# Side-chain replacements in a minibinder against a PemK/MazF family toxin

The binder covers a surface made of exposed strands, neighbouring loops and a helical stretch near the target's C terminus. The target is a type II toxin-antitoxin system PemK/MazF family toxin from Belliella aquatica, possibly a single domain of it, and the binder has 71 residues.

Target sequence: MGKKCEFKFKTVLVSFPFEDFKSHKVRPALCLTEPIGDHEHIVLAFISSKVPDFLDESDLLVDIDADLGETTGLIKNSVIRFHKIISIPKSLIKRQLGYIHGRNQNYIHEKKKKNCLAFSIYNALN

Starting binder: DFYLMIPLYGEKSPEEVADVYRKILRVLEAERKRENSPEINAAIQYVRDHLQEALNGARPLSFELKLPAQN

All structures and outcomes here are computed, and no statement about binding has been tested by experiment. Each mutant is built on, and compared with, the current lead, which at first is the starting binder. Replacements are always in the binder and come in pairs, so their separate effects usually remain uncertain.

## L to V at position 67 and P to G at position 68

In a binder loop, L67 rests against target L117, A118 and I121, and P68 against L117. The pair of replacements is predicted to impair binding. No reliable pose emerges, so new contacts cannot be assigned. Valine's shorter reach and glycine's flexibility could each loosen the loop's hold on the target helix.

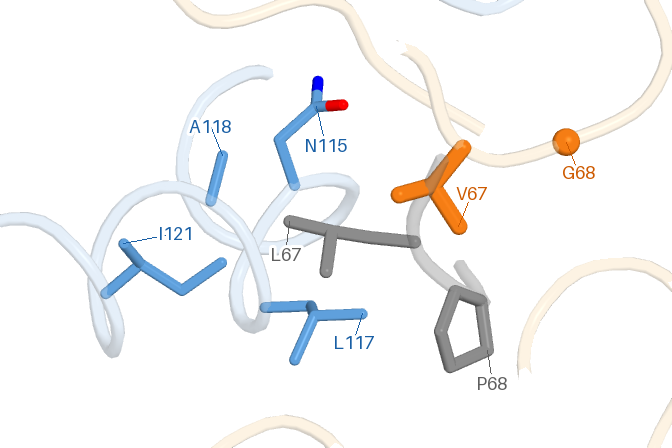
L to V at position 67 and P to G at position 68 near target L117, A118 and I121, with old side chains gray, new ones orange and target residues blue. These views use one predicted model apiece and draw its polar contacts as dashes; the description keeps to bonds found in a majority of the models.

## F to Q at position 2 and A to Q at position 69

Binder F2 lies against target S58, H83, K114 and N115, while A69 only grazes K114. The result is a predicted loss, with the binder's placement uncertain. Glutamine may be a poor substitute for a broad aromatic ring, though position 69 could also contribute.

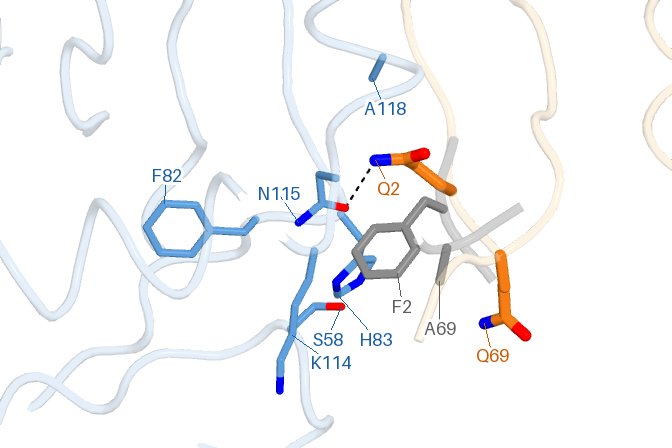
F to Q at position 2 and A to Q at position 69, with target S58, H83, K114 and N115.

## L to I at position 28 and L to Q at position 65

L28, in the binder's first helix, meets target L117, and L65, in its second strand, brushes target I121. A large predicted loss follows, and the complex cannot be modelled with confidence. Since L65 contributes little contact, a polar residue there may act by disturbing the binder's own packing. Isoleucine's branching may also suit the helix less well.

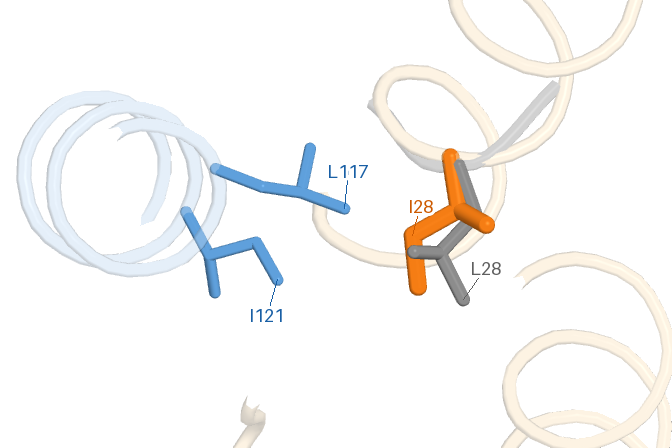
L to I at position 28, overlaid on the lead's pose, with target L117 and I121.

## F to Q at position 2 and Q to V at position 70

Binder F2 sits among target S58, H83, K114 and N115. Binder Q70 forms a backbone hydrogen bond with target K114 and touches C116 and L117. This mutant is predicted to impair binding and has no dependable pose. Both mutants with Q2 fare worse, suggesting that the ring matters, although neither isolates it.

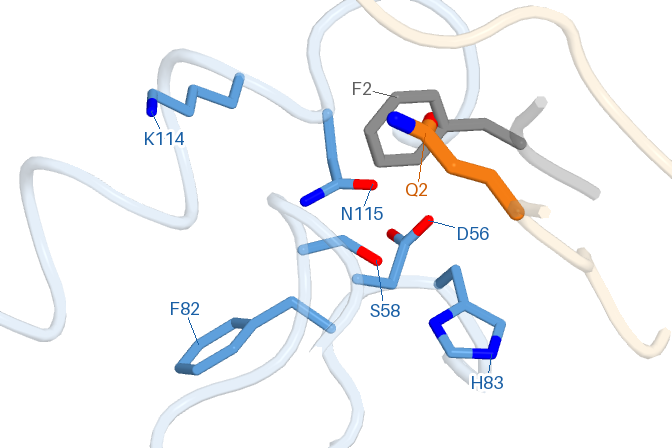
F to Q at position 2, with target S58, F82, H83, K114 and N115.

## I to V at position 6 and I to F at position 24

Both binder isoleucines contact target L125, and I24 also reaches I121. Together the replacements are predicted to impair binding severely, leaving no credible arrangement of the complex. Shrinking one side chain and enlarging the other may spoil a close fit around the target helix.

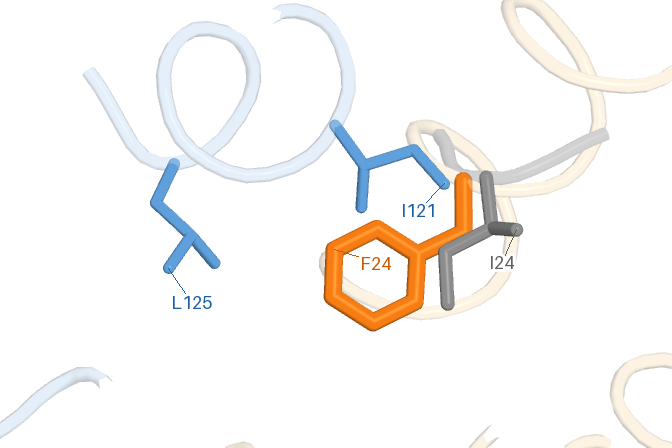
I to F at position 24, with target I121 and L125.

## L to M at position 65 and A to I at position 69

Binder L65 and A69 lie at the fringe, just reaching target I121 and K114, respectively. The mutant gives a predicted loss and an unresolved pose. Such marginal contacts do not explain the result.

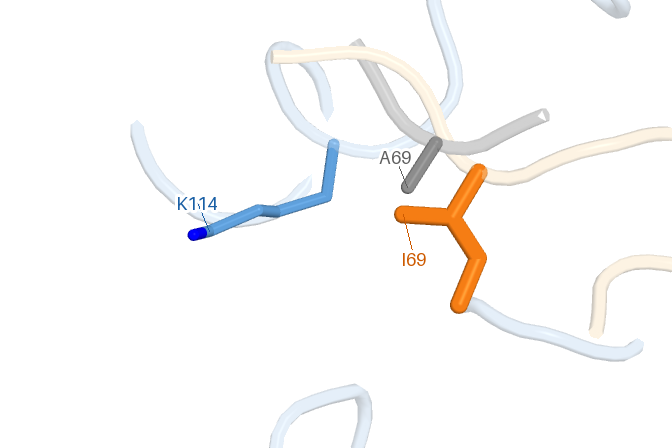
A to I at position 69, beside target K114.

## L to M at position 4 and S to Y at position 62

L4, on the binder's first strand, nestles against target A118, I121 and Y122. Binder S62 has no stable contact with the target. The combination is predicted to improve binding and becomes the current lead.

M4 keeps the same partners, while Y62 lies against target F16 and hydrogen-bonds to the backbone of P17. Tyrosine's reach onto this aromatic patch is a plausible source of the gain, but a better fit by methionine may share in it.

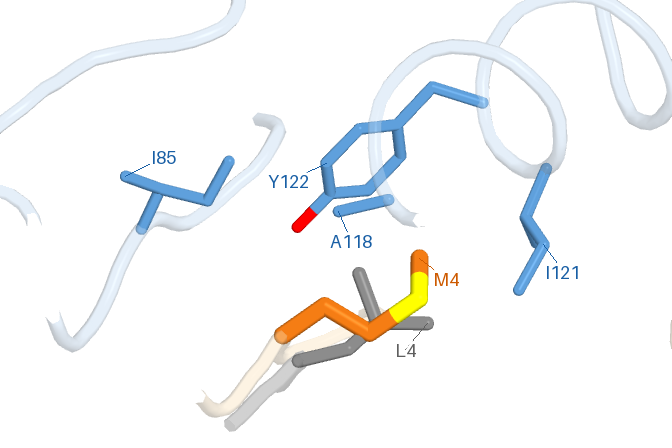
L to M at position 4, with target I85, A118, I121 and Y122.

## V to W at position 20 and L to F at position 65

Binder V20 contacts target L125, and binder L65 skims target I121. Binding is predicted to weaken. W20 still meets L125 and F65 now presses on I121, but binder F2 loses target S58 and K114, and binder P7 loses I86. The added bulk may displace the binder from contacts elsewhere.

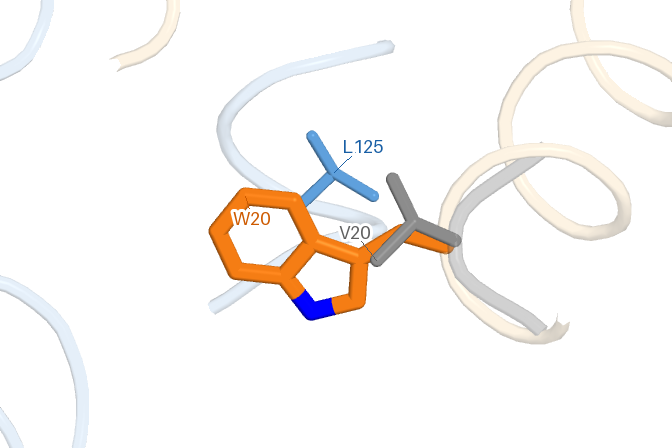
V to W at position 20, beside target L125.

## E to R at position 64 and Q to R at position 70

Binder E64 makes a salt bridge with target K84. Binder Q70 touches target K114, C116 and L117, with a backbone hydrogen bond to K114. The outcome is a predicted loss.

R64 has no lasting contact, and R70 only brushes K114. Binder Y3 also loses target K84 and a backbone hydrogen bond to I85, and binder P7 leaves I86. Placing positive charges near two target lysines probably causes repulsion.

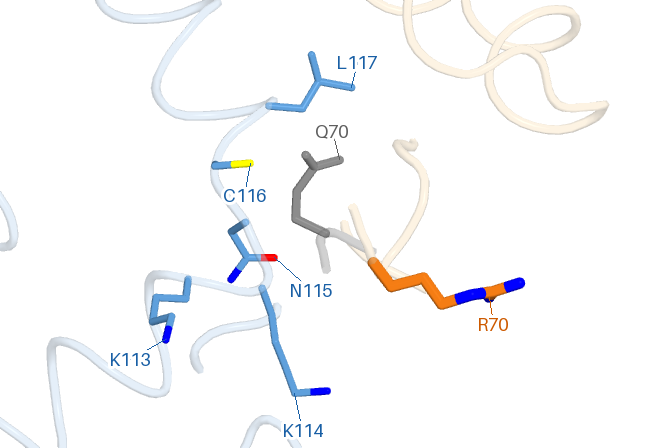
Q to R at position 70, with target K113, K114, C116 and L117.

## M to I at position 4 and Q to F at position 70

Binder M4 contacts target A118, I121 and Y122, while Q70 holds the target helix at K114, C116 and L117. These replacements are predicted to impair binding.

I4 retains its partners and adds target I85. F70 lies against target E57 and K114, giving up the backbone hydrogen bond, C116 and L117. Binder P7 and Y62 lose target I86 and F16, respectively. A backbone bond needs no particular side chain, so glutamine may serve to position the loop.

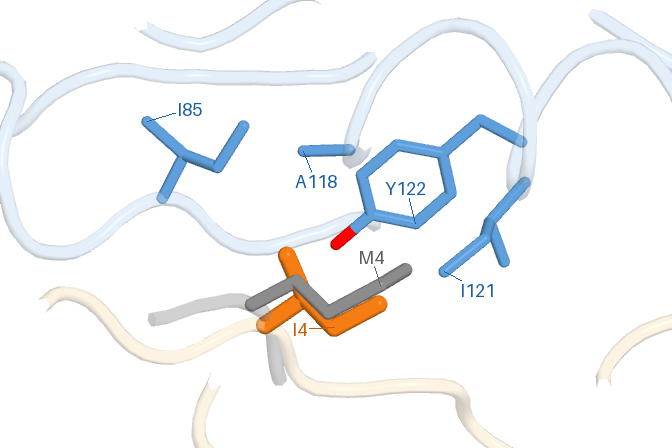
M to I at position 4, with target I85, A118, I121 and Y122.

## V to T at position 47 and R to M at position 59

Neither V47, in the binder's second helix, nor R59, in a loop, makes sustained contact with the target. A predicted loss results. The new residues also stay clear, yet binder P7 loses target I86 and the salt bridge from binder E64 to target K84 disappears. The effect appears indirect, and the contacts do not reveal its cause.

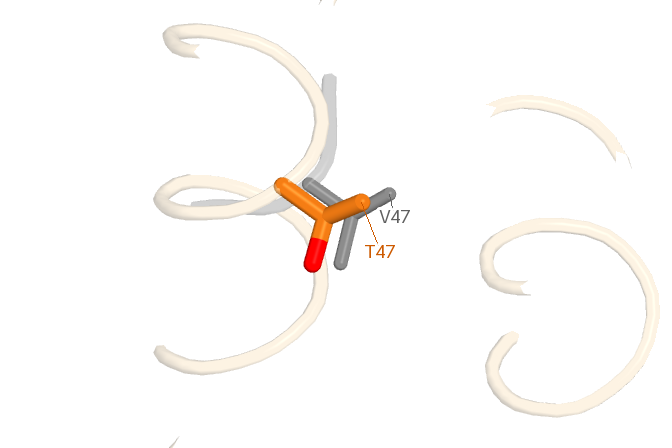
V to T at position 47, with no target residue near enough to be drawn.

## M to L at position 5 and V to T at position 27

Binder M5 lies on target F16 and I86 and makes backbone hydrogen bonds with I85 and Y122. Binder V27 contacts target S120 and I121. The mutant is predicted to bind less well.

Both new residues keep these contacts, but binder Y3 loses target K84, and binder P7 loses I86 and S87. Branched leucine may seat the strand differently, or threonine's hydroxyl may be unfavourable beside I121.

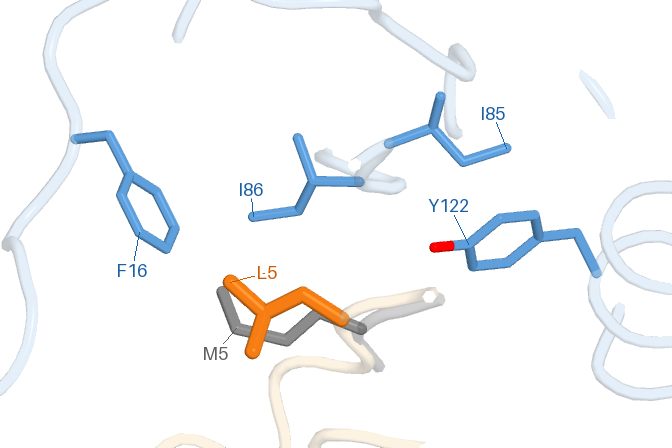
M to L at position 5, with target F16, I85, I86 and Y122.

## M to W at position 5 and Y to W at position 62

Binder M5 and Y62 share target F16. M5 also touches target I86, and Y62 bonds to the P17 backbone. Introducing the tryptophans is predicted to impair binding.

W5 keeps its backbone bonds and meets target K84 and I86, while W62 moves to I86. Neither holds F16, and the P17 bond is gone. Binder Y3, P7 and E64 lose side-chain interactions with this target strand too. Two bulky rings probably crowd the patch.

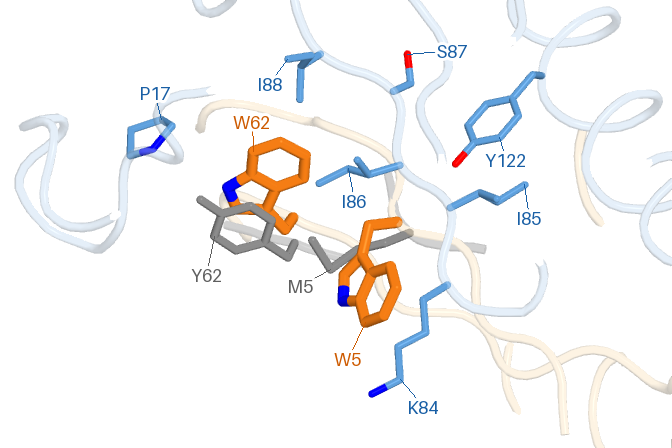
M to W at position 5 and Y to W at position 62, with target P17, K84, I85 and I86.

## D to S at position 1 and I to L at position 24

Binder D1 scarcely reaches target H83, whereas I24 spans target I121 and L125. The pair brings a predicted loss. S1 remains marginal, L24 keeps only I121, and binder V27 loses target S120. With the earlier phenylalanine mutant, this suggests that isoleucine's shape matters at position 24.

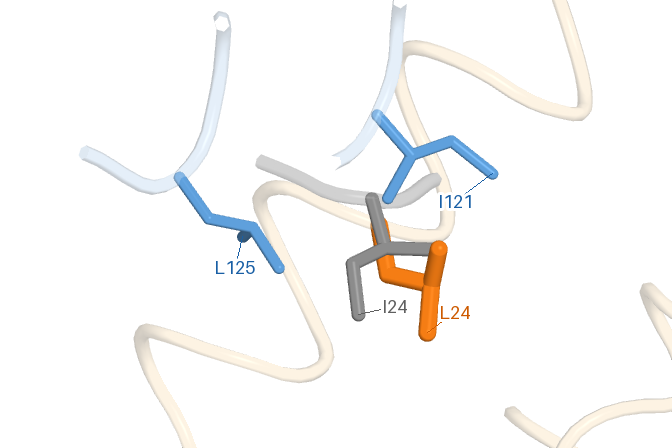
I to L at position 24, with target I121 and L125.

## Y to F at position 9 and Y to M at position 62

Y9, in a binder loop, lightly touches target P89 and L92. Binder Y62 contacts target F16 and bonds to the P17 backbone. A predicted gain makes this mutant the current lead.

F9 settles against target F21 and P89, and M62 against F16 and F21. Removing the hydroxyl at position 9 may let the ring sit closer to this nonpolar patch. The P17 bond proves dispensable here, suggesting that position 62 mainly supplies hydrophobic reach.

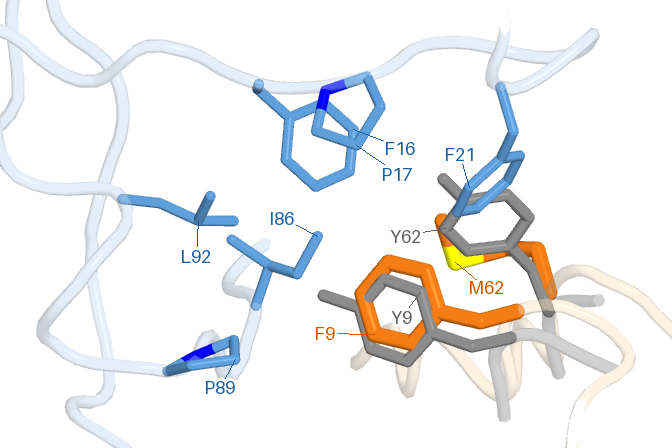
Y to F at position 9 and Y to M at position 62, with target F16, F21 and P89.

## L to M at position 61 and L to E at position 67

Binder L61 touches target F21, and L67 covers target L117, A118 and I121. The predicted loss is large, and no trustworthy pose is found. Burying a charged glutamate against nonpolar residues is the likelier cause, although the replacement at position 61 cannot be excluded.

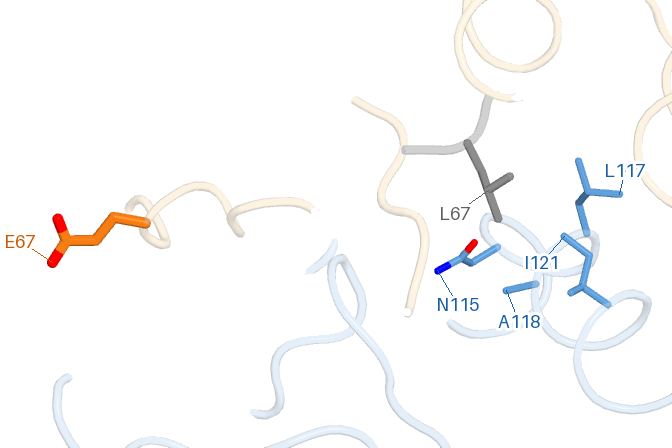
L to E at position 67, overlaid on the lead's pose, with target L117, A118 and I121.

## D to Q at position 1 and F to Y at position 2

Binder D1 grazes target H83, and F2 contacts target S58, H83, K114 and N115. The mutant is predicted to improve binding and becomes the current lead.

Q1 stays peripheral, while Y2 keeps the ring's partners and adds target F82. Tyrosine preserves the aromatic surface that glutamine lacked, and its hydroxyl may suit these partly polar surroundings. Removing the charge at position 1 could also help.

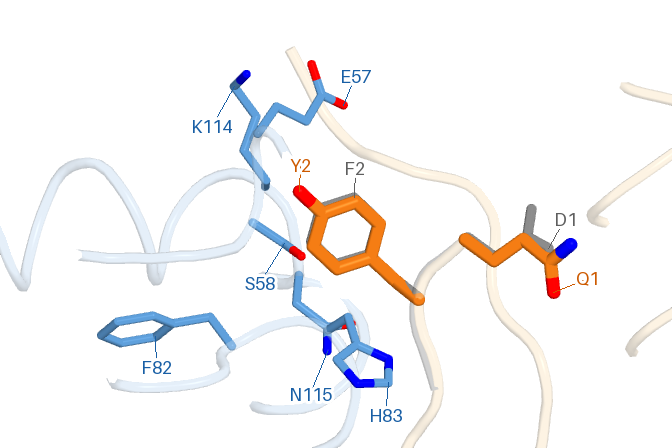
D to Q at position 1 and F to Y at position 2, with target S58, F82, H83, K114 and N115.

## The resulting design

This last lead is the best design overall, with a confidently modelled interface and a large predicted gain over the start. It carries Q1, Y2, M4, F9 and M62, the last having superseded the intermediate Y62.

Final binder: QYYMMIPLFGEKSPEEVADVYRKILRVLEAERKRENSPEINAAIQYVRDHLQEALNGARPLMFELKLPAQN

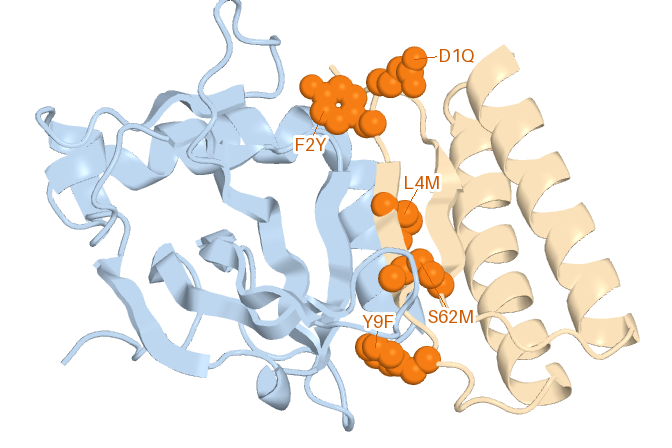
The whole final complex, with the target pale blue, the binder pale orange and side chains that differ from the start as orange spheres.

## What the target wants from a binder

The predictions favour a binder strand that pairs, through the backbones of Y3 and M5, with target H83, I85 and S87. Beside it they favour an aromatic residue at binder position 2, with tyrosine in the best design, and a negative charge at position 64 facing target K84.

On the target helix, L117, A118, I121, Y122 and L125 are best covered by medium-sized hydrophobic side chains: binder M4, I6, V20, I24, V27, L28 and L67. Binder P68 and Q70 complete this contact, with Q70 bonding through its backbone to target K114. The patch of target F16, F21, I86 and P89 suits flexible methionines at binder positions 5 and 62 and phenylalanine at position 9.

With the caution that every replacement had a partner, the predictions argue against tryptophan at binder positions 5, 20 and 62, positive charge at 64 and 70, and a shorter or charged residue at 67. They also favour keeping I24, L65 and Q70, since every mutant altering one of them gives a predicted loss.